A helical minibinder against an archaeal Hsp20 protein

The surface that the binder covered had two parts: a stretch of beta strands and loops, where hydrophobic side chains lay among charged ones, and a largely greasy patch formed by helices and neighbouring loops. It belonged to an Hsp20/alpha crystallin family protein from Desulfurococcaceae.

The target sequence was: MTSDEGPLDRLFKRIEKAMREIEEAVTREVERAIKELKHEEREVRVFAESIEPLYTMRDLGDRIVIYVDIPYADTEKVNVWFEDNVMYVKAKLRSRLDIGKWSERYRGVEVEEYNLSITLPIRPRPEKTTIRVKRGVLEVVIYK

The starting binder, 73 residues in three helices, was: MMSEEEKYRRIRLEMYEEYLKRLLKKFEREGRDEEAEEVREILEILENVDVNSEEAKKLADYMIFYLYILENQ

Predicted structure:
């Protein structure tokens, strides 16, 4: 029987609750977009925001592998392109996330997409580059 | 043999741990003690999480949004 939770268990449950609340907020936004807005709510400004995703780059000798964390992205709307030695990523979320729930500073702000640019140590050759998305992680392999 | 799914979960957790360590130093430097304590608690959770658990699978999906909000409060 658990009658008193330790600090780690409380924190983990708080993070897990926040994750569920984000998912619920996305669901509510979809439902709200379908329904007619009340007069006052129709006049509320919503600002779309992009977020810089986390990434890591590994040099495996014969190739460079870049992993980009894009949870909740629509896999059909992930765009990766190169200009010179810069990689660009733009990935749309499956739906907008209202981040104003946790901070008054972000009231009326919704996260719409990931946006990233990375300077590469080499100039990629498109025919020697592979791009795939698995489990919310974008993997870009650039052979030297 | 590590599955491909497990591979991506490990990579994602490593990215979060690296980010959280940088964020902790930032909060400590800025005197944001409540946020720093929260980051320390999250790091302890991540260091002890079973990468194959259902909790690890769910945690990684939304962590970036939580941390974005925390950093930018």
């Amino acid at each position: 029987m658990t009658s008193d939770e330790g600090p780690l268990d409380r924190l983990f449950k708080r993070i897990e609750k926040a994750m569920r609340e984000i998912e619920e907020a996305v669901t509510r936004e979809v439902e709200r977009a379908i329904k007619e807005l009340k007069h006052e709510e129709r006049e509320v400004r919503v600002f779309a925001e992009s977020i810089e995703p986390l990434y890591t780059m590994r040099d495996l000798g014969d190739r460079i592998v870049i992993y980009v964390d894009i949870p909740y992205a629509d896999t059909e709307k992930v765009n990766v392109w190169f200009e010179d030695n810069v990689m660009y990523v733009k990935a749309k979320l499956r739906s907008r996330l209202d981040i104003g729930k946790w901070s008054e500073r972000y009231r009326g702000v919704e996260v719409e997409e990931y946006n990233l640019s990375i300077t590469l140590p080499i100039r990629p050759r498109p025919e020697k580059t592979t791009i795939r998305v698995k489990r919310g992680v974008l993997e870009v392999v650039i052979y030297k | 043999m590590m599955s491909e799914e497990e591979k991506y979960r490990r990579i994602r957790l490593e990215m979060y741990e690296e980010y959280l360590k940088r964020l902790l130093k930032k909060f400590e430097r800025e005197g944001r003690d409540e946020e720093a304590e929260e980051v320390r608690e999250i790091l302890e959770i991540l260091e002890n999480v079973d990468v194959n658990s259902e909790e690890a699978k769910k945690l990684a999906d939304y962590m970036i949004f939580y941390l974005y909000i925390l950093e930018n409060q």

All structures here were computed, and every statement about binding rested on a prediction of the interface, with nothing measured.

At the start, the binder's first helix lay across the target's strands, its second met the target's N-terminal helix, and its third reached the target's I51, Y72 and W102. Each candidate added binder substitutions to the running best, which began as this design.

The first candidate, E4D with Y68L, showed essentially no change in predicted affinity. The shorter acid at binder position 4 traded a salt bridge with the target's R132 for one with K134. In the third helix, leucine left the target's I51 and Y106, where tyrosine had rested, and met I99. These looked like even exchanges, and the starting design stayed.

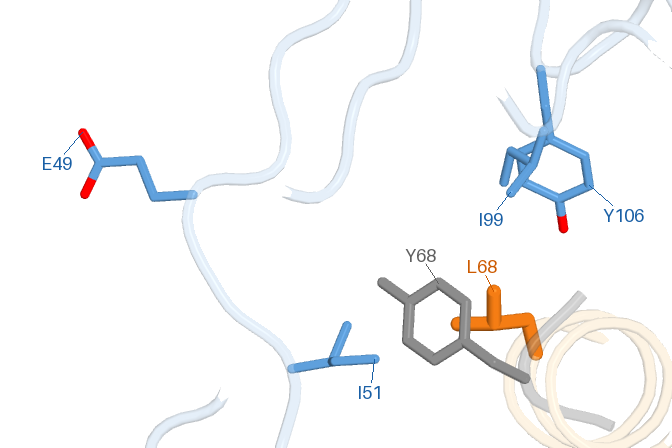
Y68L near the target's I51, I99 and Y106, with the old side chain gray, the new one orange and target residues blue. The close-ups each come from a single predicted structure, whose polar contacts are dashed; the text goes by what most predictions agree on, which may be fewer bonds.

Relative to the running best, E4D, Y8L and D61W together were predicted to disfavor complex formation. The binder's Y8 had lain against the target's Y67, K134 and V137 and hydrogen-bonded to E139, a bond leucine cannot make. Tryptophan added bulk where the binder's D61 had no lasting partner. The model could not place this binder reliably, so the cause stayed open.

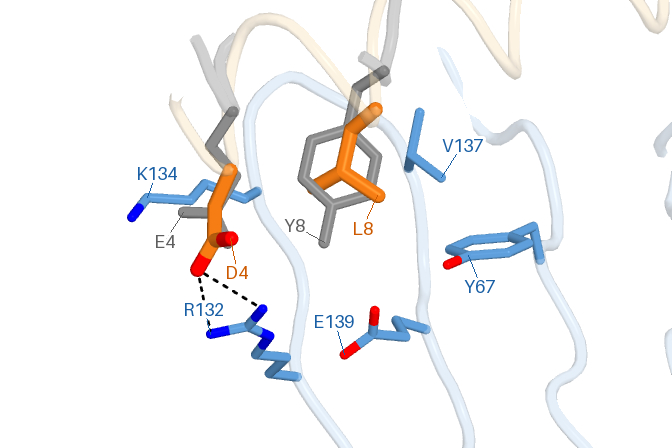
Y8L and E4D with the target's Y67, R132, K134, V137 and E139.

The variant with Y8F, M15Q and I42V lost heavily on predicted affinity, and its position on the target was uncertain. Phenylalanine lacked the hydroxyl that had reached the target's E139, and valine shortened a side chain touching the target's L11. Glutamine put a polar amide where methionine had spread over the target's L54, Y55, T56, Y67 and D69, plausibly a costly change, though it was never tested alone.

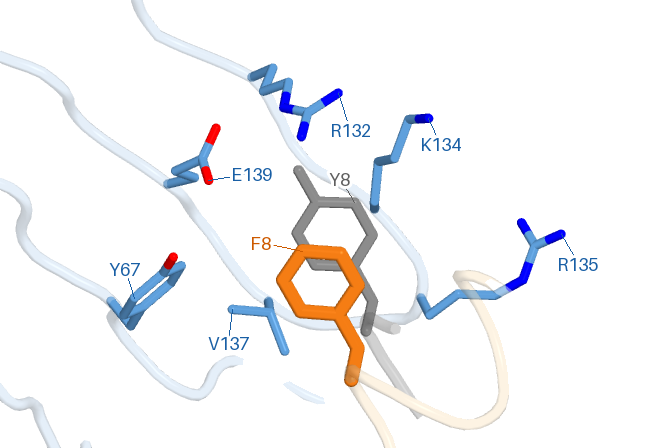
Y8F among the target's Y67, K134, V137 and E139.

E14Y and E38W, compared with the running best, produced looser binding in the model. Tryptophan in the second helix found the target's L11 and I15, but tyrosine gave up a salt bridge with the target's R58 and only grazed T56. The binder's Q73 also lost its hydrogen bond to the target's R105. Added hydrophobic contact apparently did not repay the losses.

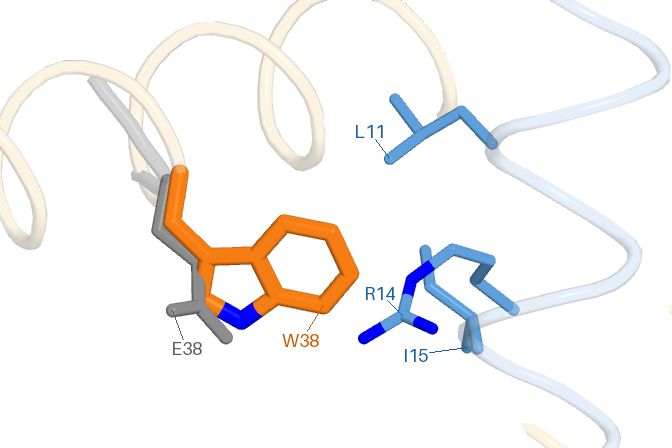
E38W beside the target's L11, R14 and I15.

When Y8V and E55R went into the binder, predicted affinity roughly held. Valine kept only the target's V137 from the tyrosine's former partners. Arginine in the third helix, however, lay along the target's L8 and F12 and paired with D9, where glutamate had just brushed F12. A gain at one site may have offset a loss at the other, and neither was kept.

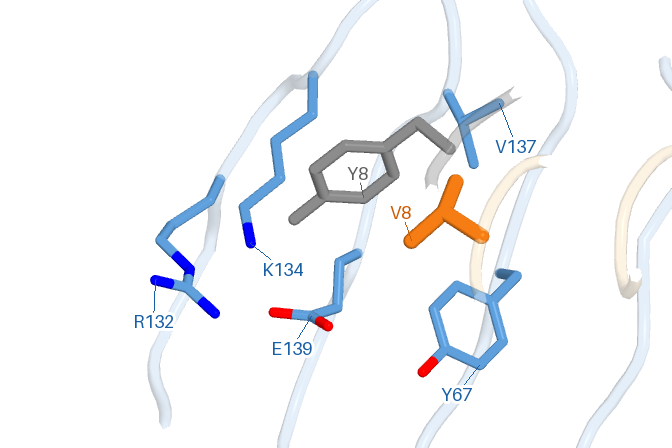
Y8V with the target's Y67, K134, V137 and E139.

Y19K and Q73N left the binder's predicted hold on the target tighter. Lysine still rested on the target's L54, as its long hydrocarbon stem allows. The terminal asparagine hydrogen-bonded to the target's R105, previously held through a backbone bond. The binder's E14 gained a hydrogen bond to the target's T56, while other polar links disappeared, so the contacts gave no clear explanation. This became the running best, carrying both substitutions forward.

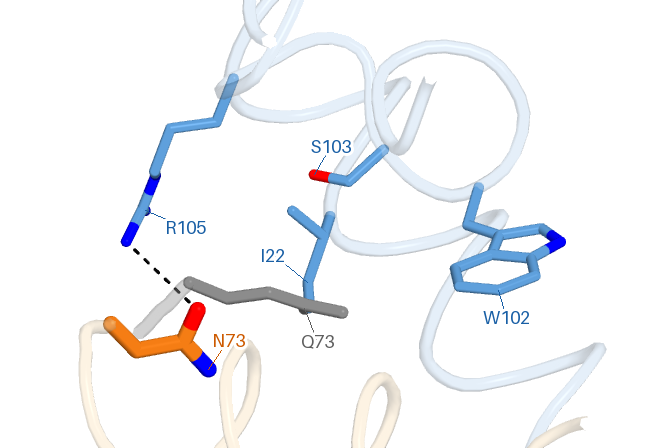
Q73N near the target's W102, S103 and R105.

The next candidate, M15L, K19I and A56Y, showed a large loss in predicted affinity, with no dependable placement. Branched side chains replaced the flexible methionine and lysine that had shared the target's L54, and a large ring replaced an alanine close to the target's L8. Poor fit at any of these sites could have been responsible.

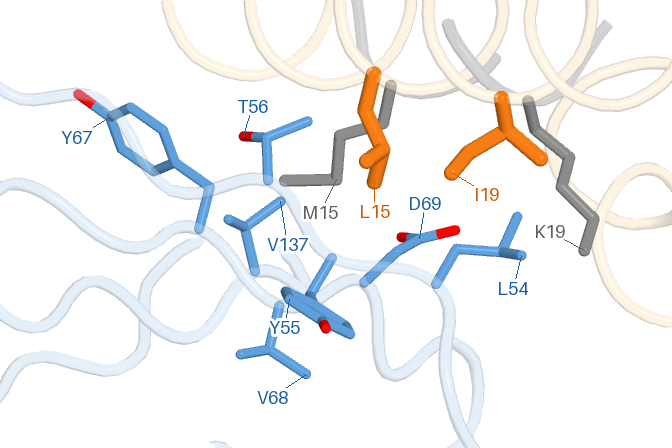
M15L and K19I with the target's L54, Y55, T56, Y67 and D69.

E4R with S53F seemed, in the prediction, to strongly disfavor complex formation. The binder's E4 had been pairing with the target's K134 and R135, so arginine probably turned attraction into repulsion. Phenylalanine also replaced a loop serine at the fringe of the target's L8. No trustworthy complex emerged to confirm either effect.

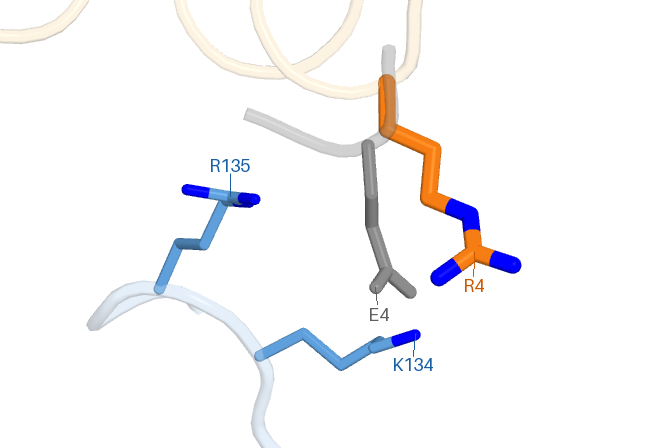
E4R beside the target's K134 and R135.

Against the running best, the R12M and E41D variant lost on predicted affinity. Methionine touched the target's D69 and V137, but lacked arginine's salt bridge to D69 and its hydrogen bond to the backbone of the target's R135. In the second helix, the shorter aspartate no longer reached the target's R14. Each substitution removed a charge pair, which offered a likely reason.

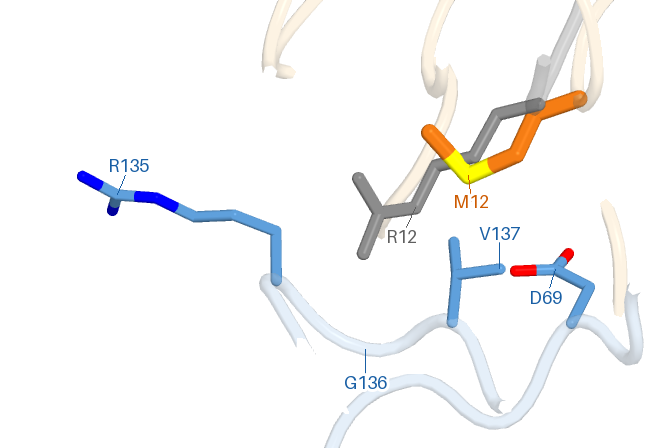
R12M with the target's D69, R135, G136 and V137.

R12K, E14I and E41Y produced about equivalent modelled binding. Lysine preserved both the salt bridge to the target's D69 and the bond to the R135 backbone. Isoleucine let go of the target's T56 and R58, while tyrosine exchanged the pairing with the target's R14 for contact with P7, L8 and L11. Beside the previous candidate, this suggested that positive charge at binder position 12 mattered. The running best was unchanged.

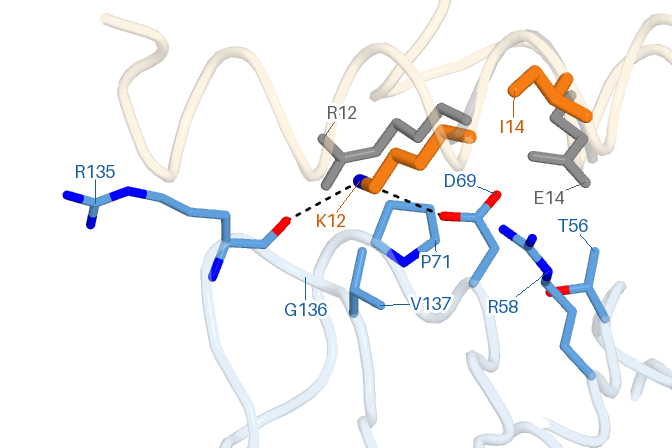
R12K and E14I with the target's T56, R58, D69 and R135.

With E4Q, Y8R and Y62R in the binder, predicted affinity fell sharply. Glutamine lost the salt bridges to the target's K134 and R135, and arginine at position 8 brought a positive charge near that same K134 while giving up the bond to E139. At binder position 62, arginine paired with the target's E16 but abandoned F12 and W102. Charge mismatch at the target's basic patch was a plausible contributor.

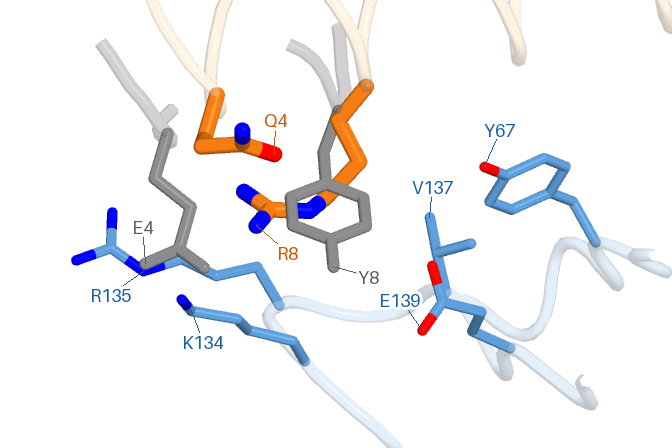
Y8R and E4Q with the target's Y67, K134, R135 and E139.

E14K, L46M and A60R left the modelled hold looser. Lysine forfeited the glutamate's salt bridge with the target's R58 and its hydrogen bond to T56, presumably a poor trade beside an arginine. The other substitutions added little: methionine skimmed the target's L8 in place of L11, and arginine skimmed the target's D69 in place of P71.

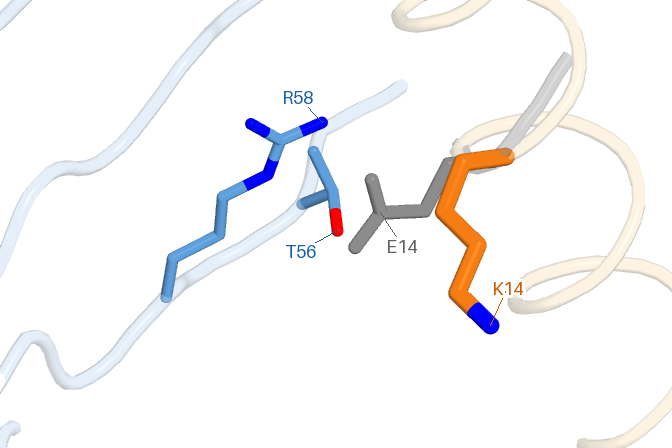
E14K next to the target's T56 and R58.

The candidate with R12M, E55D and Y68W showed a large drop in computed affinity. Methionine again broke the charge pair with the target's D69. Aspartate lost touch with the target's F12 and remained near the like-charged D9. Tryptophan covered the target's I51, I99 and Y106 as tyrosine had, but without the hydrogen bond to E49. Several losses may have added up.

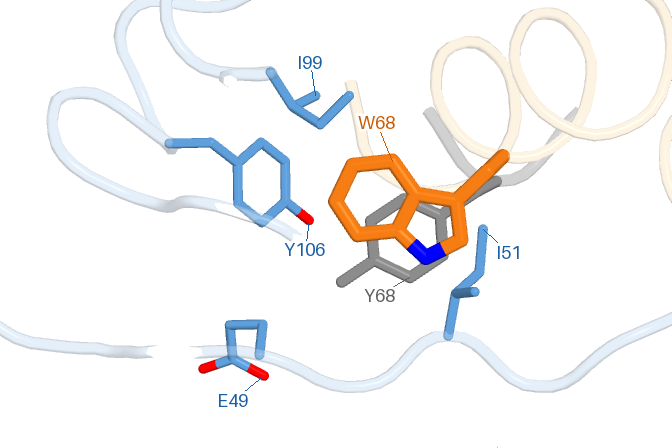
Y68W among the target's E49, I51, I99 and Y106.

E4M, I11H and Y16L were predicted to work strongly against complex formation, and the model settled on no convincing arrangement. All lay in the first helix. They removed the acid facing the target's K134 and R135, put a more polar ring against the target's Y67, and shrank a side chain resting on the target's L54. Their shares could not be separated.

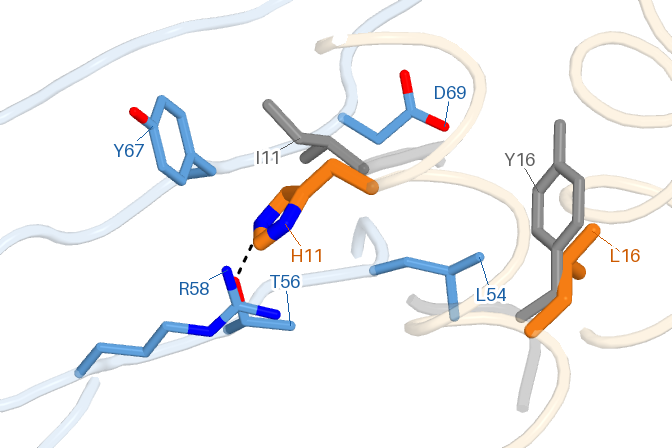
I11H and Y16L with the target's L54, Y67 and D69.

The E14D, M15I and K58M variant roughly tied with the running best on predicted affinity. Aspartate kept the salt bridge to the target's R58, though not the bond to T56. Isoleucine still covered the target's L54, Y55, T56 and Y67, releasing V68 and D69, and the new methionine left the target's F12. The smaller footprint appeared tolerable, but nothing was carried forward.

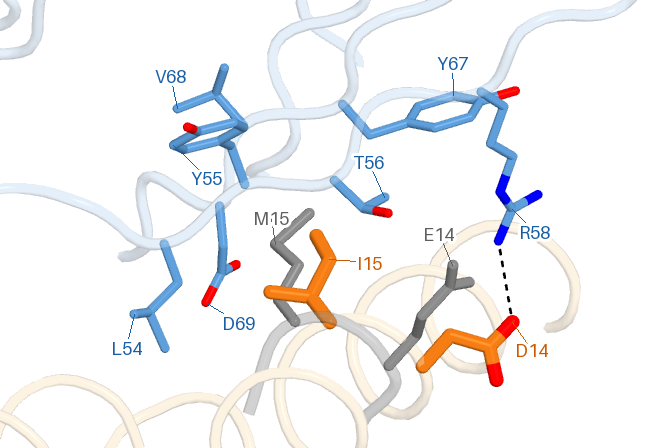
M15I and E14D with the target's L54, Y55, T56, R58 and Y67.

M15I, Y16Q and Y62S produced much tighter predicted binding. Isoleucine covered the same patch as in the previous candidate, and glutamine drew back from the target's L54. Serine met the target's M19, where tyrosine had touched F12 and W102. Elsewhere, the binder's E38 paired with the target's R14, and its D61 reached the target's P71. Removing two bulky rings may have let the helices seat better. The earlier tie with M15I hinted that the other substitutions mattered, although none was isolated. All three entered the new running best.

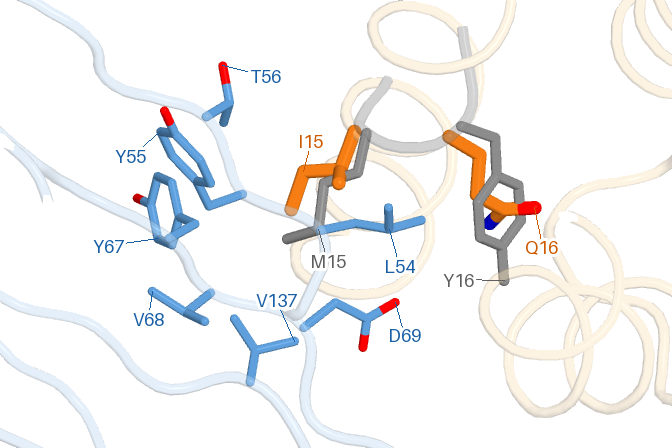
M15I and Y16Q with the target's L54, Y55, T56, Y67 and D69.

When Y8D and Y66I were introduced, predicted affinity fell. Aspartate paired with the target's R135 but surrendered Y67, K134, V137 and E139. The binder's E4 and E5 lost their own bridges to that arginine, so the new acid may simply have displaced them. Isoleucine reached the target's W102, where tyrosine had only grazed R14 and A18, apparently too little compensation.

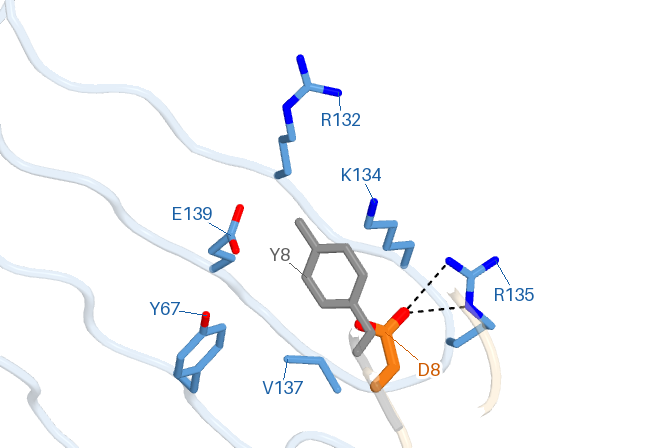
Y8D with the target's Y67, K134, R135, V137 and E139.

The best design overall therefore carried M15I, Y16Q, Y19K, Y62S and Q73N. It was predicted to bind far better than the start, with a confidently modelled interface.

Its sequence was: MMSEEEKYRRIRLEIQEEKLKRLLKKFEREGRDEEAEEVREILEILENVDVNSEEAKKLADSMIFYLYILENN

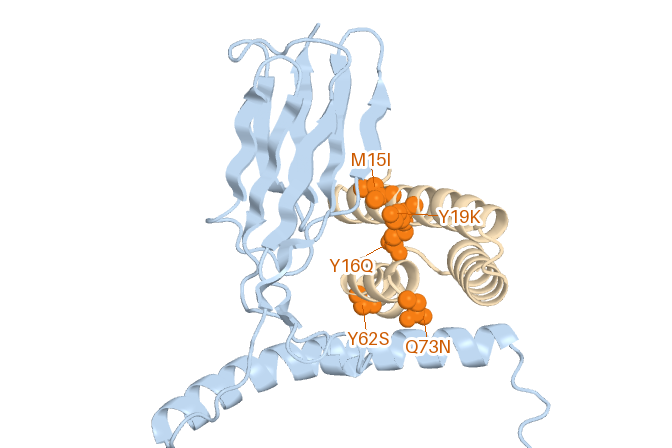
The final complex, with the target pale blue, the binder pale orange and the side chains that differ from the start as orange spheres.

Since substitutions always came in groups, the lessons remained inferences. Along the binder's first helix, the predictions favored acids at positions 4 and 5 facing the target's K134 and R135, and a positive side chain at 12 for the target's D69. They favored isoleucines at 11 and 15 over the target's Y67 and the patch around L54. Tyrosine at binder position 8 offered both a broad face and a bond to the target's E139, although valine was tolerated alongside E55R. An acid at binder position 14 suited the target's R58 without being indispensable.

In the favored design, the binder's E38 and E41 paired with the target's R14, and its I42 and I45 covered the target's L11. The binder's I64, F65, Y68 and I69 supplied hydrophobic side chains for the region around the target's I51, Y72, W102 and Y106.

The predictions went against candidates that placed positive charge beside the target's K134, R135 or R58, or that neutralized binder position 4 or 12. Extra bulk was no dependable route to a better interface: they most favored a design that kept those charge pairs and hydrophobic contacts, with smaller or more flexible polar side chains replacing the binder's tyrosines at 16, 19 and 62.